# Fitting a helical minibinder to a Brachybacterium DUF3168 protein

This site poses a problem of mixed chemistry. Aromatic side chains that suit nonpolar packing lie among arginines and exposed backbone groups, which need polar partners or water. A binder has to cover the first kind without stranding the second.

The target is a DUF3168 domain-containing protein from Brachybacterium: MADLMFDRFTVDAPSLAYALASTAAADEVRVESQVDPTAPGALPLVIVGTSAPASVPNGPAESSAAFTISLRCYSSRRAQAAQICDAMYRGFFTAWRSGTATPYGWLSRITTTSTQPTPVQSDLEADNVHRFDCVLDVIARH

The starting design is an 87-residue minibinder: SGPFSHEEYRELAKILVKSYKAAIKEAGDSIEELEYALQDLKNGINYFKAMADKEVAEFAKREANKLIKRAEKLLKKARKEDRKRNG

A model of the two together, with the target as the first chain:
């Protein structure tokens, strides 16, 4: 009955990222994990994604993971898209510095390879949509 | 109250202690790595306080605080050595 403990402690990167993004976003900003580009729904919108989790050097493989969190921020107004992306970026650093706990774990590190908010051409089919992206390189744990 | 059992959070707390003991040793005199370790130990204390029962949370806090004291001592030494090289 020696269950492999690390199967139960695997970091659920999408759920962790979604929980933190939802906390960082203002009330009027919709946060989703995916979008149909032909039918994106209401703006403003943040799409939160994660890369495939990788092992952490010298860390406990069963309860920690390294991955990126991408935040794609959309608005009908360019200044608002930029502001939302900045708020998301700063909100993740705040969560890290304050030790925000979630049922899915906590952020152990946000690394210097993170990418600050930058404008990106929108992939949504709707007209007059502005997009800003940021990417956070993180280590997360239980 | 989090999704894991008492025994699972107890194991997670032991994992925290073991991994940061190793991380502090590996950090050596690196100011940056010691600062990361301190931040993460504080965050771990907050996590177990929020998610685990009192027994596990107090264990995590007690053990993490020992490591914090060790890391702070090393950080003070590392900063002193850095000032000598850059002074």

All structures and binding outcomes here come from computer prediction, with no lab measurement behind them. Every edit is on the binder, and each mutant is built on and compared with the running best, initially the starting design.

## Helix 2 and the N-terminal loop

The first mutant is E32S/Q39D, both in helix 2. E32 has no steady contact with the target, while Q39 lies against target W96 and R97 and hydrogen-bonds to the R97 backbone. The modelled interaction gets weaker. Neither new residue holds on to the target. Aspartate may be too short to replace glutamine here, though the two edits are not separated.

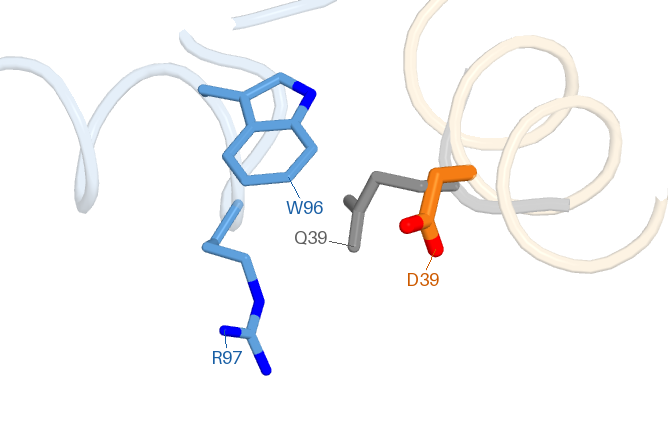
Q39D beside target W96 and R97, with the old side chain gray, the new one orange and target residues blue. Dashes in these pictures mark polar contacts in a single prediction; the text goes by what most predictions agree on, which may be fewer bonds.

Y36N replaces a helix 2 tyrosine that rests on target W96 and R109. Predicted affinity is essentially unchanged, and the edit is not kept. N36 touches only R109. Binder D40 gains a salt bridge to R109, while it and binder Y20 lose their hydrogen bonds to target S108. The gains and losses may roughly cancel.

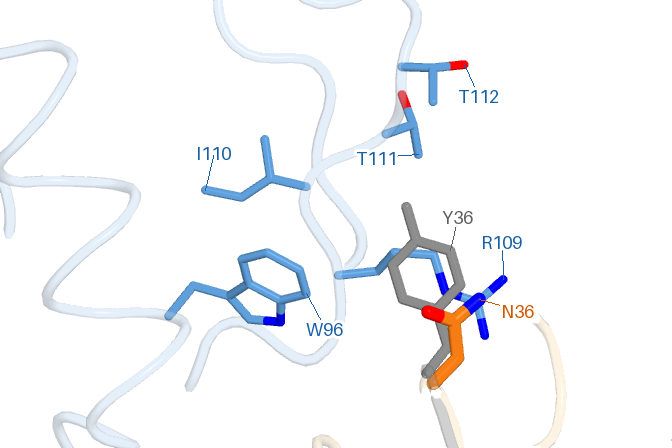
Y36N with target W96 and R109 through T112.

In P3I/N46K, the N-terminal loop gives up a proline that sits on target P103, and helix 2 an asparagine that only grazes target S98 and G99. Predicted affinity decreases sharply. K46 packs there and hydrogen-bonds to the S98 backbone, but I3 leaves P103 and just brushes target R8. Hydrogen bonds from binder Y20 to target S108 and from binder Y47 to target H142 also disappear. Either edit could be responsible.

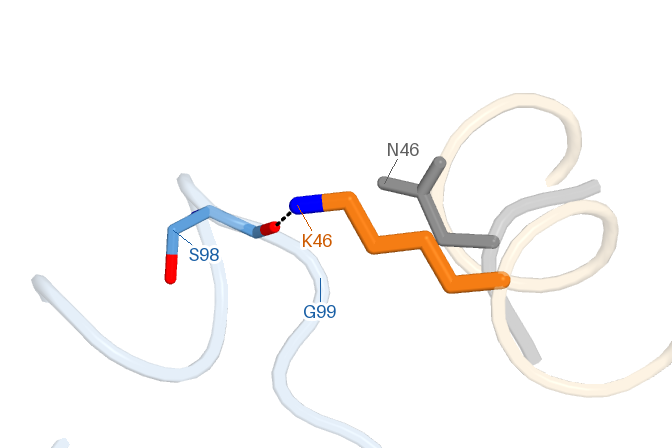
N46K next to target S98 and G99.

E32K reverses the charge of a helix 2 residue with no lasting target contact. It is predicted to be harmless but brings no gain, so it is left out. K32 finds no partner either. This tolerance hints that Q39D was the costly half of the first mutant.

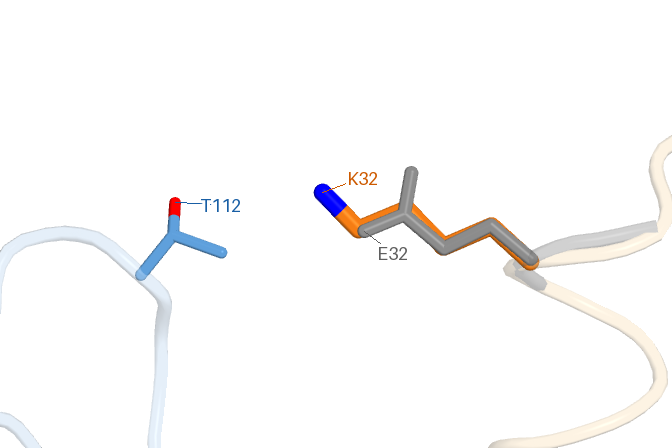
E32K with target T112.

F4L/Y36Q exchanges two aromatics: loop residue F4, which packs against target F9 and H142, and Y36, over target W96 and R109. The modelled interaction gets much weaker. No reliable binding arrangement emerges, so there are no new contacts to interpret. Since position 36 tolerates asparagine, F4L is a suspect, but glutamine need not behave the same way.

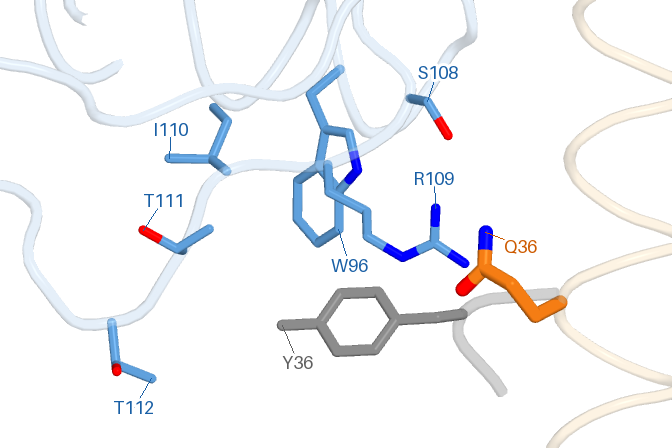
Y36Q with target W96 and S108 through T112.

F4W/M51R enlarges the ring on target F9 and H142 and replaces a helix 2 methionine lying along target A101, T102 and P103. The pair is predicted to be very harmful. W4 packs on and hydrogen-bonds to H142 but leaves F9, and R51 retains only P103. Binder E8 stops packing on target R8 and F9, and binder S19 loses its hydrogen bond to target R141. Poorer nonpolar fit at either position could explain this.

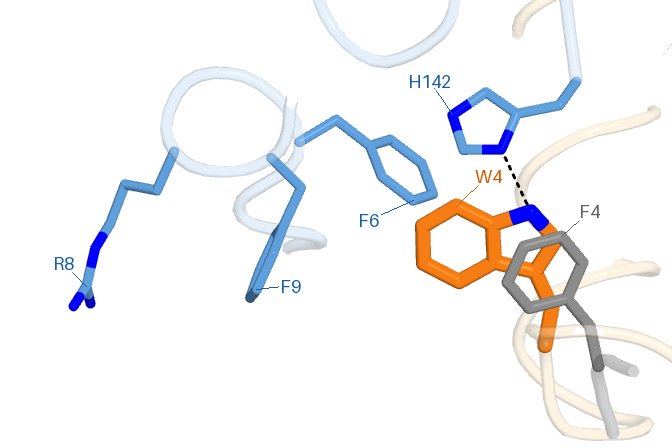
F4W among target F6, R8, F9 and H142.

## Across the two contacting helices

I15H/D40H puts a histidine in each helix. I15, in helix 1, nestles against target F9, P60 and E62, while D40, in helix 2, touches and hydrogen-bonds to target S108. Predicted affinity decreases steeply, and the complex has no dependable placement. Histidine matches neither isoleucine's greasy surface nor aspartate's charge, so both edits are plausible causes.

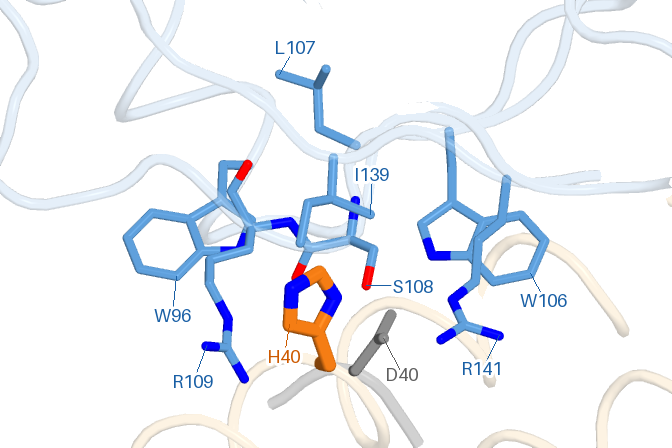
D40H, laid onto the earlier design's pose, with target W106, S108, R109 and R141.

L12V/N46H shortens a helix 1 leucine that contacts target F9 and H142, and changes the asparagine skimming target S98 and G99. This mutant is predicted to weaken binding greatly. V12 reaches only F9, and H46 stays marginal. Binder S19 and Y20 lose their hydrogen bonds to target R141, and Y20 also loses the one to target S108, suggesting a disturbance further along helix 1.

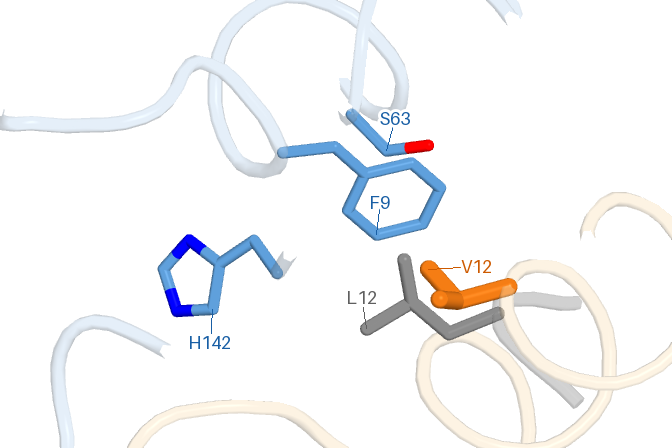
L12V, from the double mutant, with target F9, S63 and H142.

L12V alone tests the same leucine against target F9 and H142. The modelled interaction gets weaker, though less drastically. Valine again misses H142. Binder L16 picks up target P60, but binder P3 loses target P103, E11 loses target F9, and S19 loses its bond to target R141. Valine is probably too short for this spot, and N46H appears to add a cost in the double mutant.

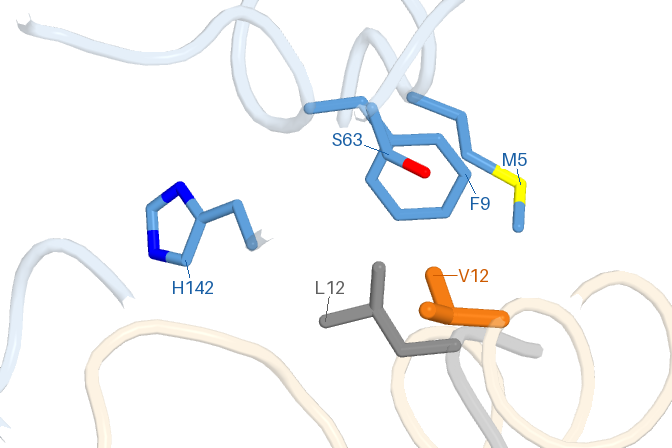
L12V as a single edit, with target M5, F9, S63 and H142.

## The binder beside target W96 and R109

F4L/Y36I puts aliphatic residues in place of the rings that meet target F9 and H142 (F4) and target W96 and R109 (Y36). It is predicted to be severely harmful, and the binder's position becomes uncertain. Both mutants containing F4L fare badly, but both also alter position 36, so the blame remains unresolved.

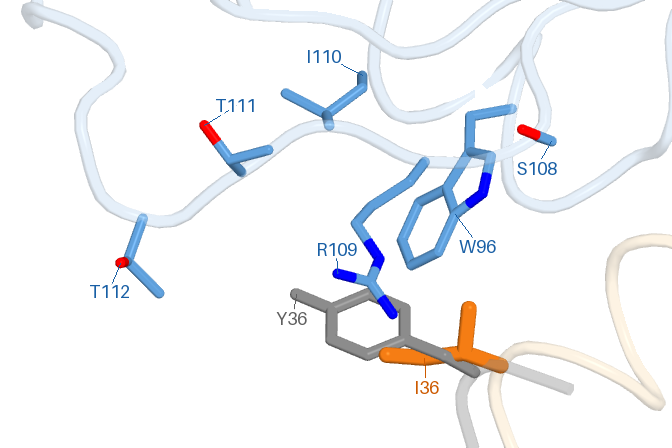
Y36I near target W96 and S108 through T112.

Y36F/D40N is chemically conservative. It removes the hydroxyl from the ring on target W96 and R109, and the charge from the residue hydrogen-bonded to target S108. Predicted affinity decreases a great deal, with no trustworthy complex to inspect. Losing an acid near target R109 and R141 could matter, although Y36F may contribute.

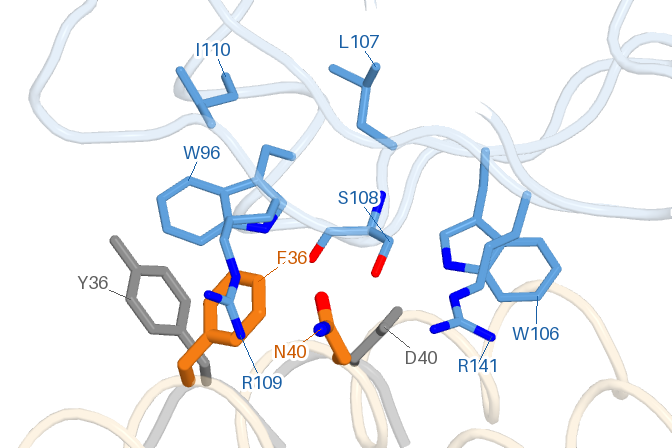
D40N and Y36F, laid onto the earlier design's pose, with target W96, W106, S108, R109 and R141.

Y36E, by itself, puts an acid in place of the tyrosine against target W96 and R109. The edit is predicted to weaken binding drastically. No convincing docked arrangement remains, so contacts cannot explain why glutamate is so costly where asparagine is tolerated. One possibility is that another negative charge near binder E33 and D40 outweighs any attraction to R109.

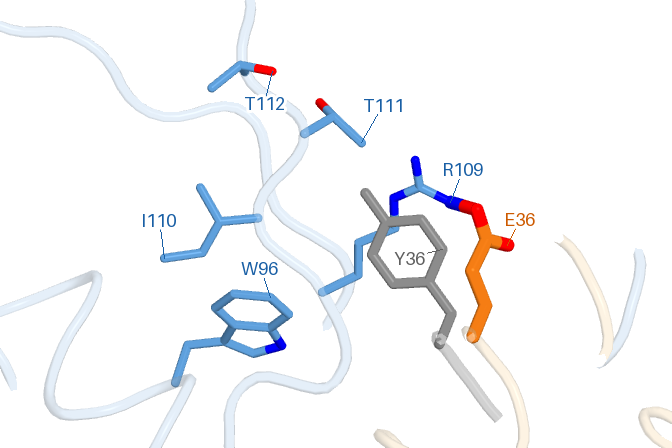
Y36E facing target W96 and R109 through T112.

## The region around target P60, W106 and R141

L16Y/A64I changes a helix 1 leucine that touches target W106 and a helix 3 alanine with no steady target contact. The modelled interaction gets stronger, and this mutant becomes the running best. Y16 spans target P60, W106, R141 and H142, with hydrogen bonds to target S63 and the H142 backbone. I64 stays off the target.

Binder P3 gains a backbone hydrogen bond to target R8, while the S19 bond to target R141, the Y20 bond to target S108 and E11 packing on target F9 are lost. The larger ring probably fills space that leucine left open, though an indirect effect of A64I cannot be excluded.

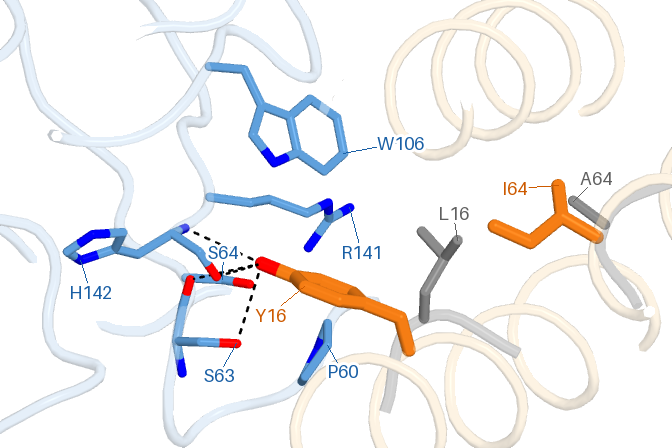
L16Y and A64I, with target P60, S63, S64, W106, R141 and H142.

Y20M comes one helical turn further on, where the tyrosine now only brushes target W106 and R141. Predicted affinity increases, and the edit joins the running best. M20 makes just glancing contact with target G59 and R141, and binder E11 gains packing on target F6. These contacts explain little, but a flexible side chain may fit more easily beside Y16.

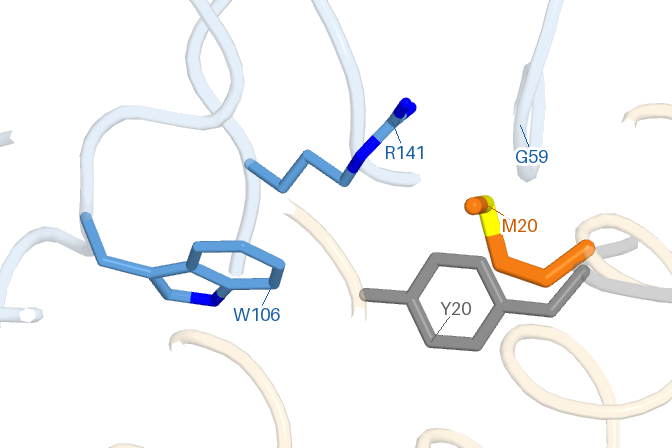
Y20M with target G59, W106 and R141.

L12Y introduces a ring where leucine meets target F9 and H142. It is predicted to be harmful. Y12 keeps both partners, adds target P60, S63 and W106, and hydrogen-bonds to the H142 backbone. Binder Y9 also reaches target F9. However, binder P3 loses target R8 and P103, and E11 loses target F6. The extra bulk may displace the binder's N-terminal end. Together with L12V, this suggests that leucine is about the size that fits.

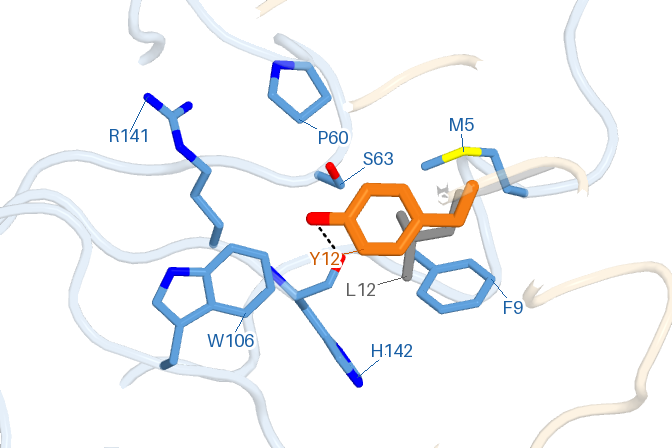
L12Y with target F9, P60, S63, W106 and H142.

E26R/D40E alters a helix 1 glutamate that grazes target N58 and lengthens D40, which now packs on target W106 and S108, hydrogen-bonds to S108 and forms a salt bridge with target R141. The modelled interaction gets far weaker. R26 packs on N58 and bonds to its backbone, and E40 keeps the salt bridge but loses the S108 hydrogen bond. Despite new hydrogen bonds from binder S19 and N43, packing is lost from E11, Y16 and S19 to target F6, P60 and G59, respectively. Either longer side chain might shift helix 1.

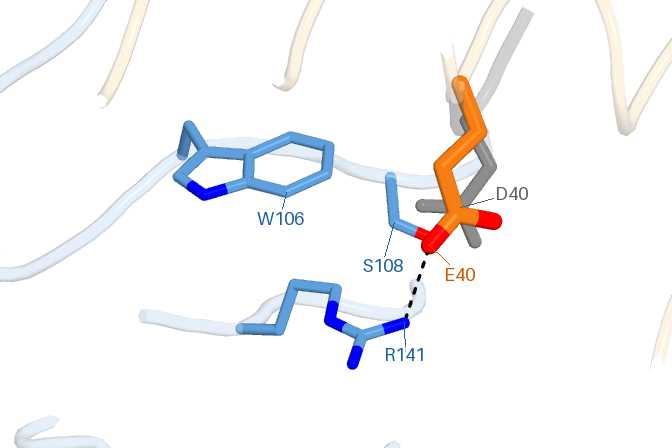
D40E with target W106, S108 and R141.

Y16R replaces the ring lying among target P60, W106 and R141. This is predicted to weaken binding, so Y16 stays. R16 hydrogen-bonds to target S63, S64 and the H142 backbone, but leaves P60 and brings a positive charge close to R141. Repulsion and lost ring packing probably outweigh the added bonds.

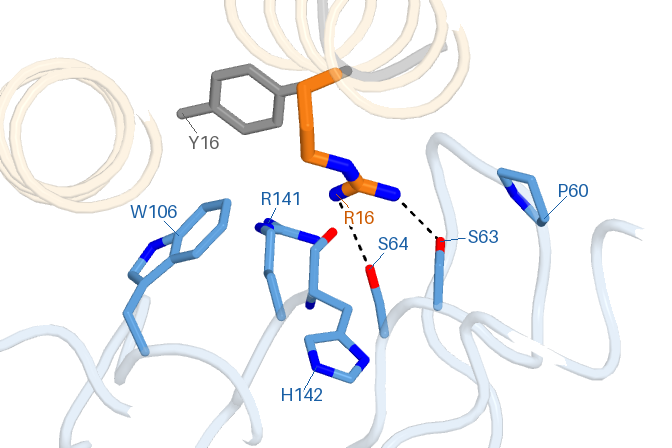
Y16R with target P60, S63, S64, W106, R141 and H142.

## What the predictions favor at this site

The best design overall carries L16Y/Y20M/A64I and is predicted to bind much more strongly than the start, with a confidently modelled interface: SGPFSHEEYRELAKIYVKSMKAAIKEAGDSIEELEYALQDLKNGINYFKAMADKEVAEFAKREINKLIKRAEKLLKKARKEDRKRNG

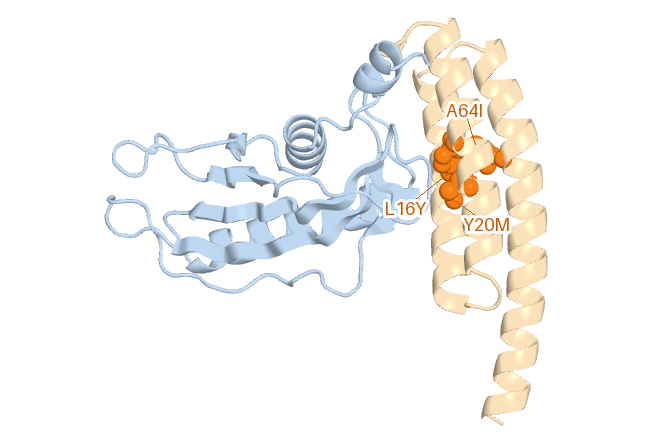
The final complex, with the target pale blue, the binder pale orange and side chains that differ from the start as orange spheres.

On helix 1, the predictions favor an uncharged aromatic at position 16, against target P60, W106 and R141, with methionine in place of tyrosine at 20. Position 12 prefers leucine to valine or tyrosine, and shares target F9 with binder F4 and I15.

On helix 2, the favored design keeps Q39 and N43 for hydrogen bonds to the target backbone around W96, and Y47 and M51 to cover the loop around target A101. Binder E8, E33 and D40 pair with target R8, R109 and R141, respectively. Every mutant altering P3, F4, I15, Q39, D40, N46 or M51 is predicted to bind less well, but each carries a second edit, so the case for these residues is less direct. Position 32 tolerates a charge reversal, and position 36 tolerates asparagine.

The predictions argue against glutamate at 36, arginine at 16, and any added local contact that costs packing elsewhere on the interface.